The target is the IrrE N-terminal-like domain-containing protein.

Target sequence: MDIISSEVLTKLSIIATENNIIIRDNLNLMTNTPDVCFTYDKGIVMNPNFETRVAYNYRFAHEISHILYGDHDAQAVYQFSEYGKRGEELLAHKNAIRMLMSIEMPTNVNGFMEYYHVPSWLEHYADESFKSLIVTE

Starting minibinder: MSKKFKKKTKKTAKKVKKYPIFKGVPEDKLERIVAFFLRNFNVFAQQKEPEQVDDLLDFAAEVLAESLGDKEKIKKILEALYYLFIKYPEIFEN

Backbone model:
């Protein structure tokens, strides 16, 4: 019953600490409340009660990616634009995939997708990330 | 920040400054806290229970205190902004 890799979690936590990101994971949030990111101000609330199949470490990498690689000005106006919101979410997914593969290189994309329960619509981007990392090695 | 967002932040900060709890707050500090609130108010507004709002405001104060100091004062400012948002949402429009 090992749902969360402690090595990957540790490396993600180090990345967050090195970038002055503050994390809280002990708030009693609802099961339908997604994780929270104060992107500009570098705060993350992970909701352990959130009902999702997506792996905890994938969600954590996704929130870290919002802070490290997102366009903070675009994020400040998201509530007014569905197109801008989708673009920033896609960017965070792409960078989360790259971050996780860089921490622990998978043997193949299908194994990565299954391990983290990555949403299937992201498979193309996981394939691109995997190919990119092989080429640079 | 966008030029429009900076303008909205300054306008909102001026509007709230007429209330006593904000009078002792330096202009640059108040603008930082108001900007935070404007970026994130949907997170607070979506919570169903007052306890959850308080927990998130406490965390927000911790995050802001990293650069602004005085977490307890920041939390009181955020609570006042949340109250004003609920009671007088027009302050935060335009």
């Amino acid at each position: 019953m090992d749902i969360i890799s402690s090595e990957v979690l540790t490396k993600l936590s180090i990345i967050a600490t090195e970038n002055n990101i503050i994390i809280r994971d002990n708030l009693n949030l609802m099961t339908n409340t997604p994780d929270v990111c104060f992107t500009y101000d570098k705060g993350i609330v992970m909701n352990p009660n959130f009902e999702t199949r997506v792996a905890y470490n994938y969600r954590f990498a996704h929130e870290i990616s919002h802070i490290l690689y997102g366009d903070h000005d675009a994020q400040a106006v998201y509530q007014f634009s569905e197109y801008g919101k989708r673009g920033e979410e896609l960017l965070a997914h792409k960078n989360a995939i790259r971050m996780l593969m860089s921490i622990e290189m998978p043997t193949n994309v299908n194994g990565f997708m299954e391990y983290y329960h990555v949403p299937s619509w992201l498979e193309h981007y996981a394939d691109e990330s995997f190919k990119s990392l092989i080429v640079t090695e | 920040m966008s030029k429009k967002f900076k303008k909205k932040t300054k306008k909102t900060a001026k509007k709230v400054k007429k209330y006593p709890i904000f009078k002792g707050v330096p202009e640059d500090k108040l603008e930082r806290i108001v900007a935070f609130f404007l970026r994130n108010f949907n997170v607070f507004a979506q919570q169903k229970e007052p306890e959850q709002v308080d927990d998130l405001l406490d965390f927000a104060a911790e995050v802001l205190a990293e650069s602004l100091g005085d977490k307890e004062k920041i939390k009181k400012i955020l609570e006042a902004l949340y109250y004003l948002f609920i009671k007088y949402p027009e302050i935060f429009e335009n």

Every structure and binding outcome here is a computed prediction, with no laboratory measurement behind it.

## Round 1: Two amides

What does F41->Q + A60->N do to the starting binder?

Prediction: The design ranks far lower, so the start remains the baseline. Binder F41 originally rests against target Q79, and A60, on binder helix 3, against target F38. The mutant cannot be placed reliably on the target. A larger, polar asparagine may fit poorly beside the F38 ring, but either mutation could be responsible.

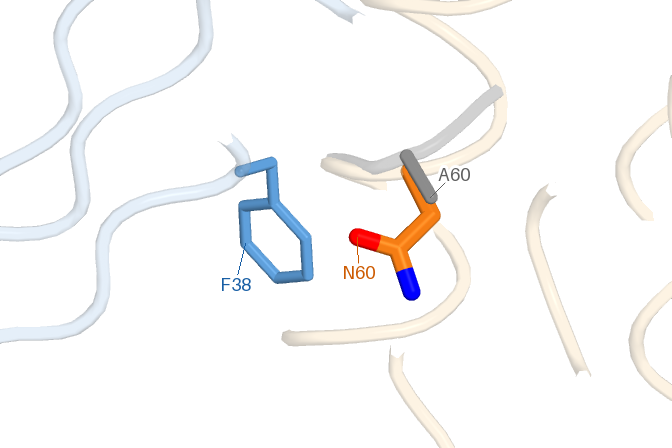
A60->N beside target F38, with the old side chain in gray, the new one in orange and the target in blue. Only one of the repeated predictions is pictured each time, with dashes for its possible hydrogen bonds; only those that persist from model to model count as bonds in the text.

## Round 2: Arginine at 63

How does the binder respond to V63->R on helix 3?

Prediction: It is much less likely to bind, by the model, and valine stays. V63 sits against target I22 and D41. Arginine could in principle pair with that aspartate, yet no convincing complex emerges. Its long, charged side chain probably does not fit where the compact valine meets I22.

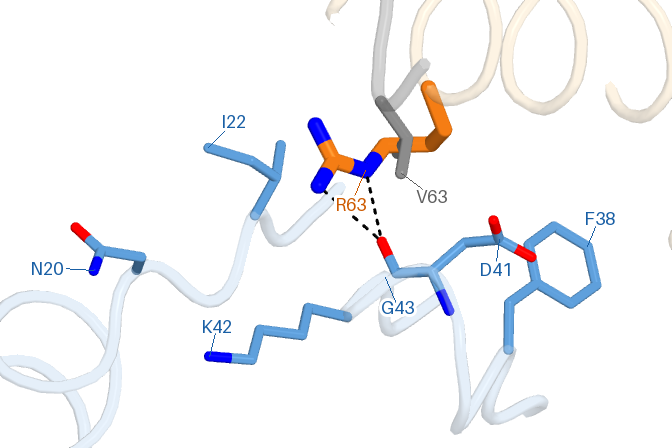
V63->R among target residues including I22, F38, D41 and K42.

## Round 3: Alanine at 46

What happens with Q46->A on binder helix 2?

Prediction: The design ranks higher and becomes the baseline. Neither residue keeps a lasting contact with the target, although nearby binder V43 now reaches target F38. Alanine favors helices and may help this segment settle, which would make the benefit indirect.

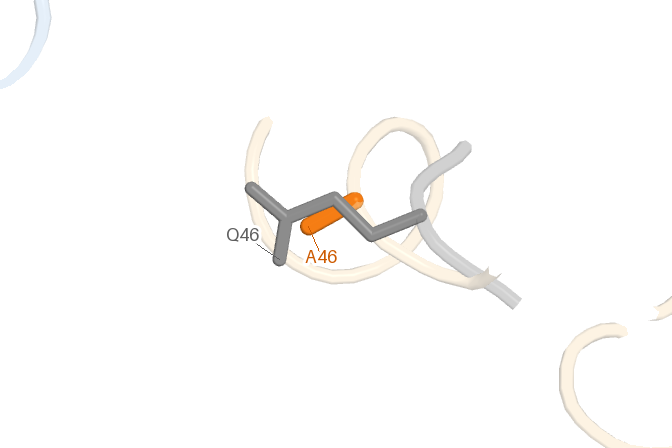
Q46->A, with no target residue near enough to show.

## Round 4: Positions 42 and 64

Where does N42->Q + L64->R leave the design?

Prediction: Predicted binding is far weaker, and neither mutation is kept. In the baseline, binder N42 hydrogen-bonds to target Q79, while binder L64 only grazes target D41. A longer amide might misplace that bond, or arginine might disturb helix 3. With no dependable structure for the mutant, the cause stays open.

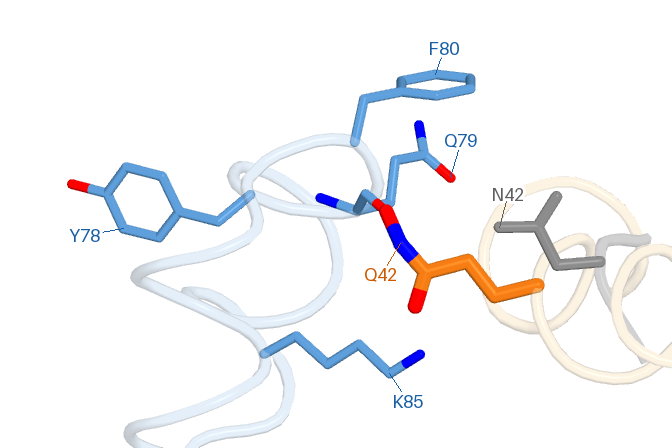
N42->Q near target Y78, Q79, F80 and K85.

## Round 5: Two nonpolar side chains

Does N40->V + E49->M change the binder's prospects?

Prediction: The pair is predicted to be neutral, so the baseline stands. Binder V40 lies against target F38 just as asparagine did. In the binder's loop, M49 meets target L29, whereas E49 only brushed target M30. The binder also shifts, gaining contacts from its F44 to target L29 and V36 while losing others to target Y40, Q79 and M30. These exchanges may roughly cancel.

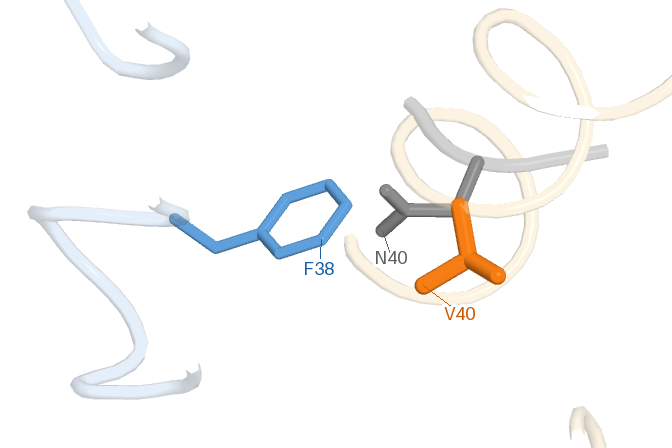
N40->V beside target F38, with the old binder overlaid on the new pose.

## Round 6: Positions 38 and 59

What follows from the binder mutations L38->I + F59->L?

Prediction: They are predicted to destabilize the complex greatly and are dropped. Binder L38 has only a glancing contact with target Q79. F59, on binder helix 3, nestles among target I22, R24, F38, G43, I44 and V45. Leucine may cover these strand residues less well than a broad ring, though the mutant has no reliable placement and L38->I could contribute.

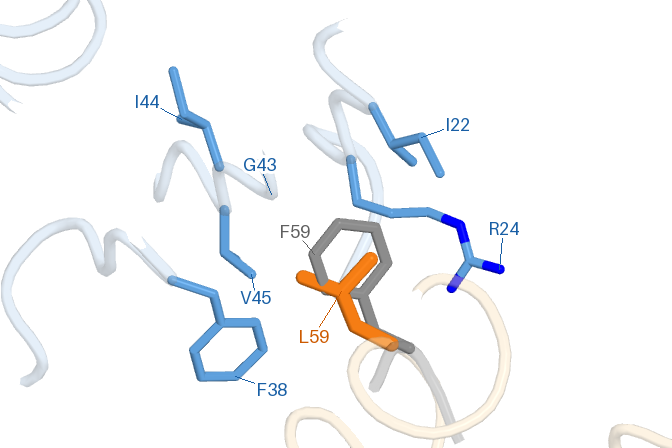
F59->L against target I22, R24, F38, G43, I44 and V45.

## Round 7: Two rings on helix 2

How does the binder fare with F36->Q + F41->S?

Prediction: It ranks far below the baseline, which is retained. Binder Q36 keeps the ring's contacts with target F38 and D41 and adds a hydrogen bond to D41, while binder S41 lets go of target Q79. The binder moves, and its R32 replaces R39 as the salt-bridge partner of D41. The new polar contacts apparently cannot make up for the missing rings and altered fit.

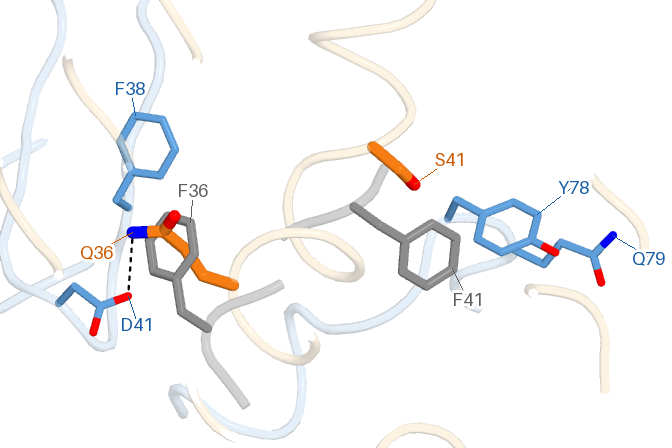
F36->Q + F41->S with target F38, D41, Y78 and Q79.

## Round 8: A lysine and an aspartate

What is the effect of F41->K + Q52->D?

Prediction: Predicted binding is stronger, and both mutations join Q46->A in the baseline. On binder helix 3, Q52 leaned on target M30. D52 contacts both L29 and M30 in that target loop and hydrogen-bonds to the M30 backbone and to T33. A carboxylate is a good acceptor for backbone NH and hydroxyl groups, making it a plausible source of the gain, though it is not tested alone. Binder K41 has no persistent target contact, so the old ring's contact with target Q79 appears dispensable.

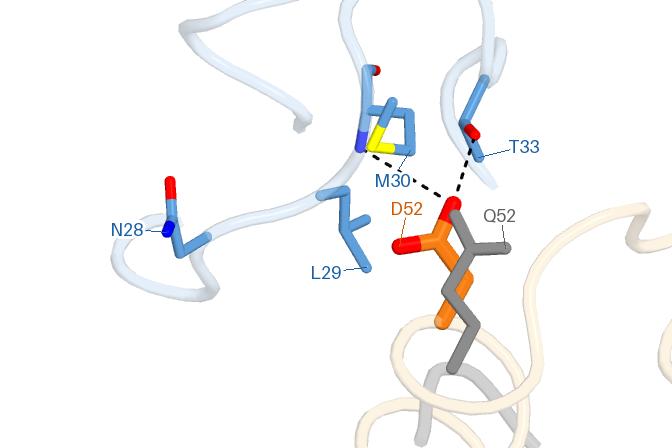
Q52->D beside target N28, L29, M30 and T33.

## Round 9: Proline in the loop

How does E49->P, between binder helices 2 and 3, turn out?

Prediction: The mutation is predicted to be deleterious, and glutamate stays. Both residues lie against target M30, so contacts do not explain the drop. Proline may restrict the loop's backbone unfavorably.

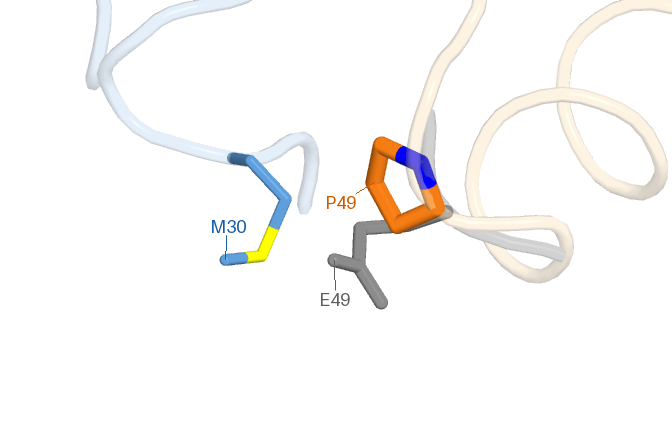
E49->P next to target M30.

## Round 10: Isoleucine at 59

What does F59->I do on its own?

Prediction: By the model, the design is far less likely to bind, so F59 is kept. The binder's ring spans the target patch around I22, F38 and V45, and with isoleucine no trustworthy binding arrangement appears. Hydrophobicity alone seems insufficient: a side chain that branches close to the backbone lacks phenylalanine's reach and flat face.

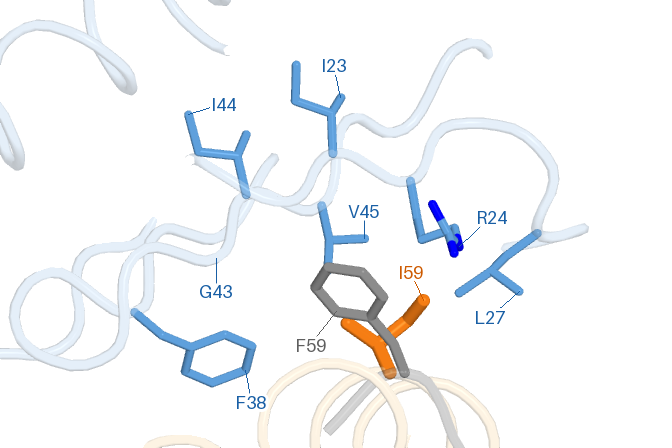
F59->I with target residues including R24, L27, F38 and V45.

## Round 11: Positions 49 and 59

And what about E49->I + F59->Y?

Prediction: This pair ranks far lower and is set aside. Binder E49 had touched target M30, and F59 the target's strands, but the mutant's position is too uncertain to compare contacts. Tyrosine keeps the ring and adds a hydroxyl that may lack room or a partner. Isoleucine in the loop could also carry a cost.

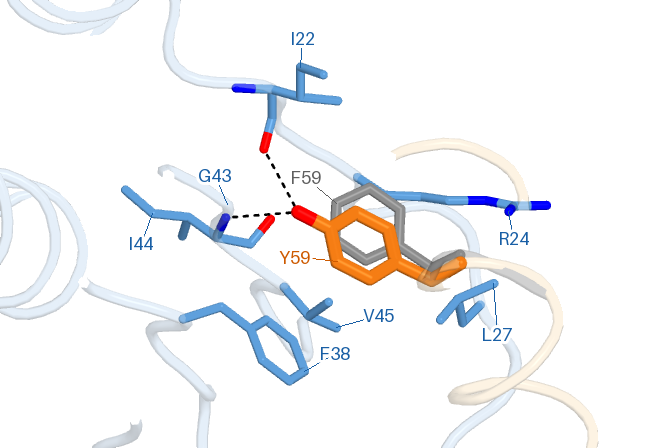
F59->Y among target residues including I22, R24, F38 and G43.

## Round 12: Moving the ring

What if L56->F + F59->S moves the phenylalanine one turn along binder helix 3?

Prediction: Predicted binding is weaker, leaving the baseline unchanged. Binder position 56 trades target V36 and V45 for F38 and V77, while the small S59 retains only target V45. The binder repositions, and its N40 and F44 lose target F38. The relocated ring seems an incomplete substitute for the original packing.

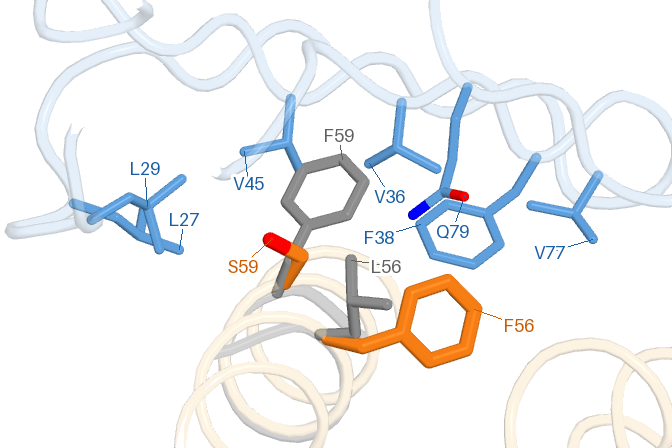
L56->F + F59->S near target V36, F38, V45 and V77, with the old binder overlaid on the new pose.

## Round 13: Positions 43 and 55

How does V43->T + D55->L compare with the baseline?

Prediction: The pair is predicted to stabilize the complex, and both mutations are carried forward. Binder T43, similar in shape to valine, keeps the contact with target V36. Binder D55 touched only target L27, whereas L55 extends across L27, N28 and L29, and its neighbor L56 now reaches L29 too. A nonpolar side chain plausibly suits the target's leucines better than a charge, although threonine's share cannot be separated.

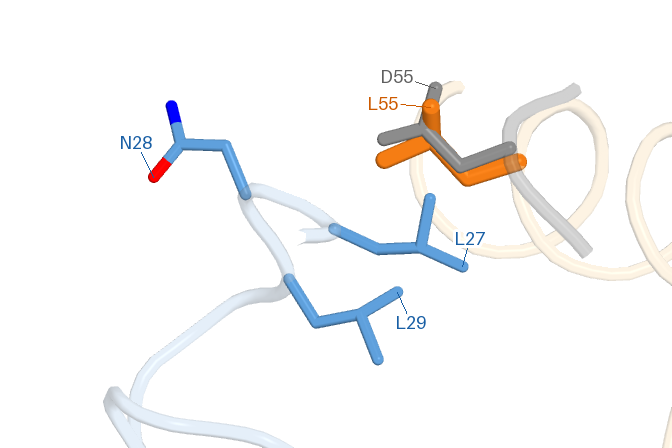
D55->L alongside target L27, N28 and L29.

## Round 14: Positions 32 and 49

Does the binder gain or lose from R32->H + E49->S?

Prediction: It ranks about level with the baseline, which stays. Binder position 32 has no sustained target contact before or after, and S49 meets target M30 as glutamate did. Neither original charge looks essential.

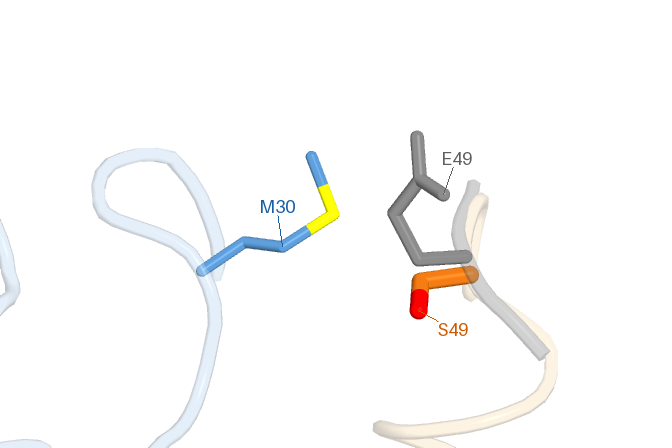
E49->S next to target M30.

## Round 15: Positions 48 and 60

What comes of K48->R + A60->M?

Prediction: The combination is predicted to be strongly deleterious and is discarded. In the binder's loop, R48 loses a marginal contact with target N32. Binder M60 still touches target F38, but binder F44 and T43 come away from target F38 and V36, respectively. Methionine's bulk may push helix 2 aside, though it is not tested alone.

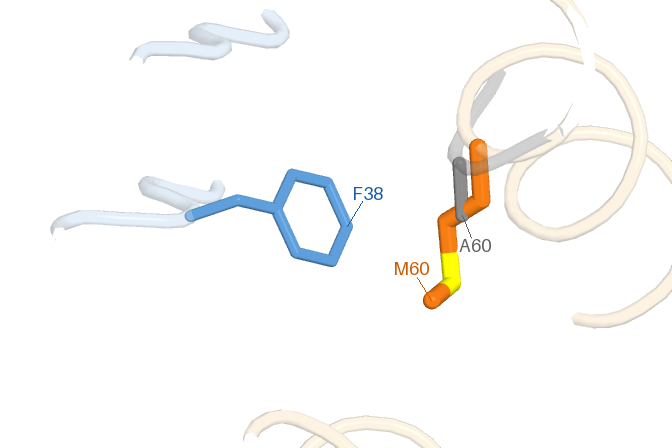
A60->M against target F38.

## Round 16: A lysine and a glutamate

Where does N42->K + D52->E land?

Prediction: Predicted binding is essentially unchanged, and the baseline holds. Binder position 42 skims target Q79 either way. Binder E52 preserves the hydrogen bonds to target T33 and the M30 backbone, although binder L56 loses target L29. This target loop appears to accept either length of acidic side chain.

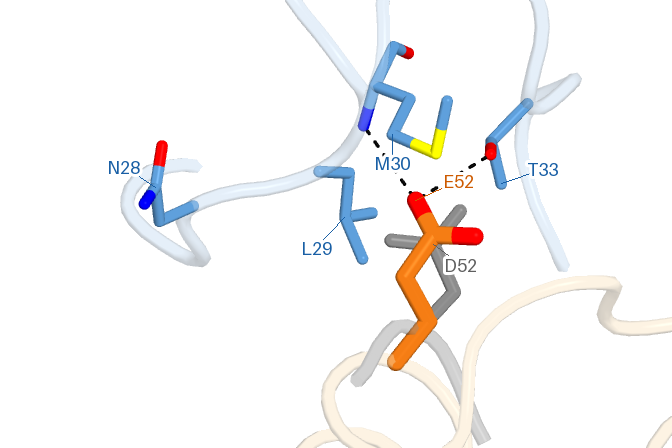
D52->E beside target N28, L29, M30 and T33.

## Round 17: Positions 52 and 60

What happens when the binder takes D52->Q + A60->S?

Prediction: It ranks much lower, and neither mutation is adopted. Binder Q52 still touches target M30 but lacks aspartate's hydrogen bonds. Binder S60 scarcely reaches target F38, and binder L56 loses target V36 and V45. Helix 3 seems to loosen against both the target's loop and its strands, with either mutation possibly to blame.

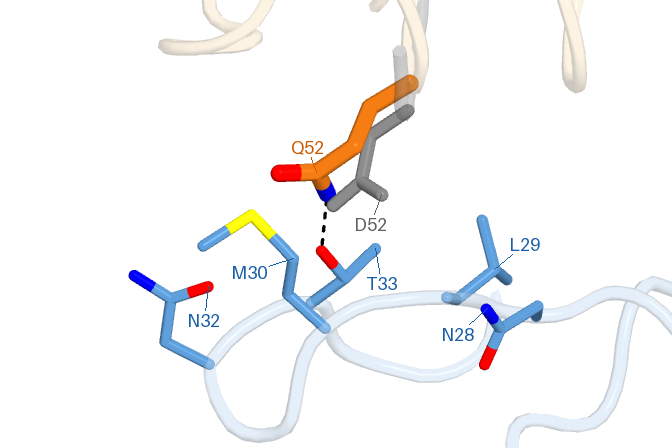
D52->Q near target N28, L29, M30, N32 and T33.

## Round 18: Positions 59 and 63

How does F59->Q + V63->M play out?

Prediction: The pair is predicted to be neutral and is not carried forward. Binder Q59 retains only target R24, while binder M63 reaches target F38 and G43, formerly covered by F59. The binder shifts, adding contacts from its S2 and F5 to target D73 and losing the salt bridge from its R39 to target D41. Methionine and the new placement may together compensate for the ring.

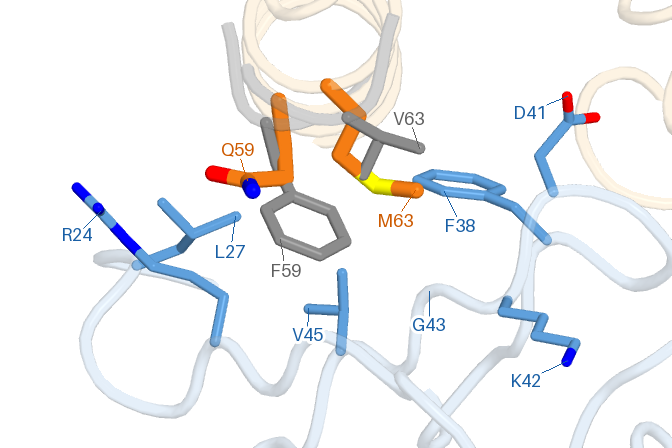
F59->Q + V63->M with target residues including R24, F38, D41 and G43.

## What this target wants

The best design comes from round 13 and carries F41->K + V43->T + Q46->A + Q52->D + D55->L. It ranks far higher than the start, and its interface is predicted with confidence.

Final sequence: MSKKFKKKTKKTAKKVKKYPIFKGVPEDKLERIVAFFLRNKNTFAAQKEPEDVDLLLDFAAEVLAESLGDKEKIKKILEALYYLFIKYPEIFEN

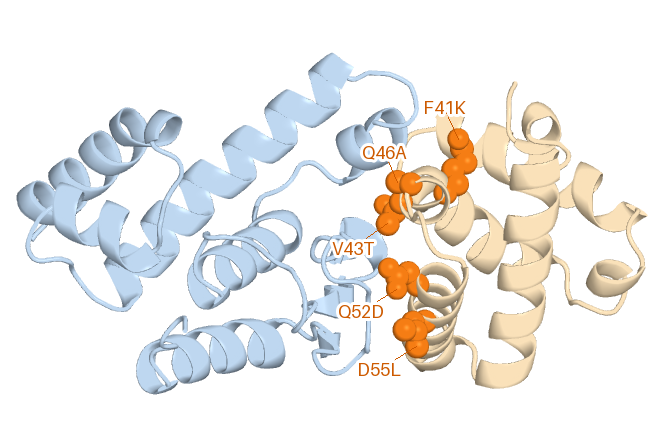
The final complex, with the target in pale blue, the binder in pale orange and side chains that differ from the start as orange spheres.

The predictions favor a binder whose helix 3 grips both the target's strands and its L27 to T33 loop. Over the strands, they favor phenylalanine at binder position 59, with leucine at 56, a small alanine at 60 and valine at 63. At the loop, they favor leucine at binder position 55 and an acidic residue at 52 that hydrogen-bonds to target T33 and the M30 backbone.

Around this core, binder F36, N40 and F44 gather on target F38, while binder R39 and E62 form salt bridges with target D41 and R24, respectively. Alanine is favored over glutamine at binder position 46 despite having no lasting target contact.

The clearest binder mutations to avoid, each predicted to be deleterious alone, are F59->I, V63->R and, less severely, E49->P. Every replacement of A60 also ranks far lower, though always alongside another mutation. Giving up F59 breaks even only when paired with V63->M in a shifted complex, so the predictions favor keeping that ring.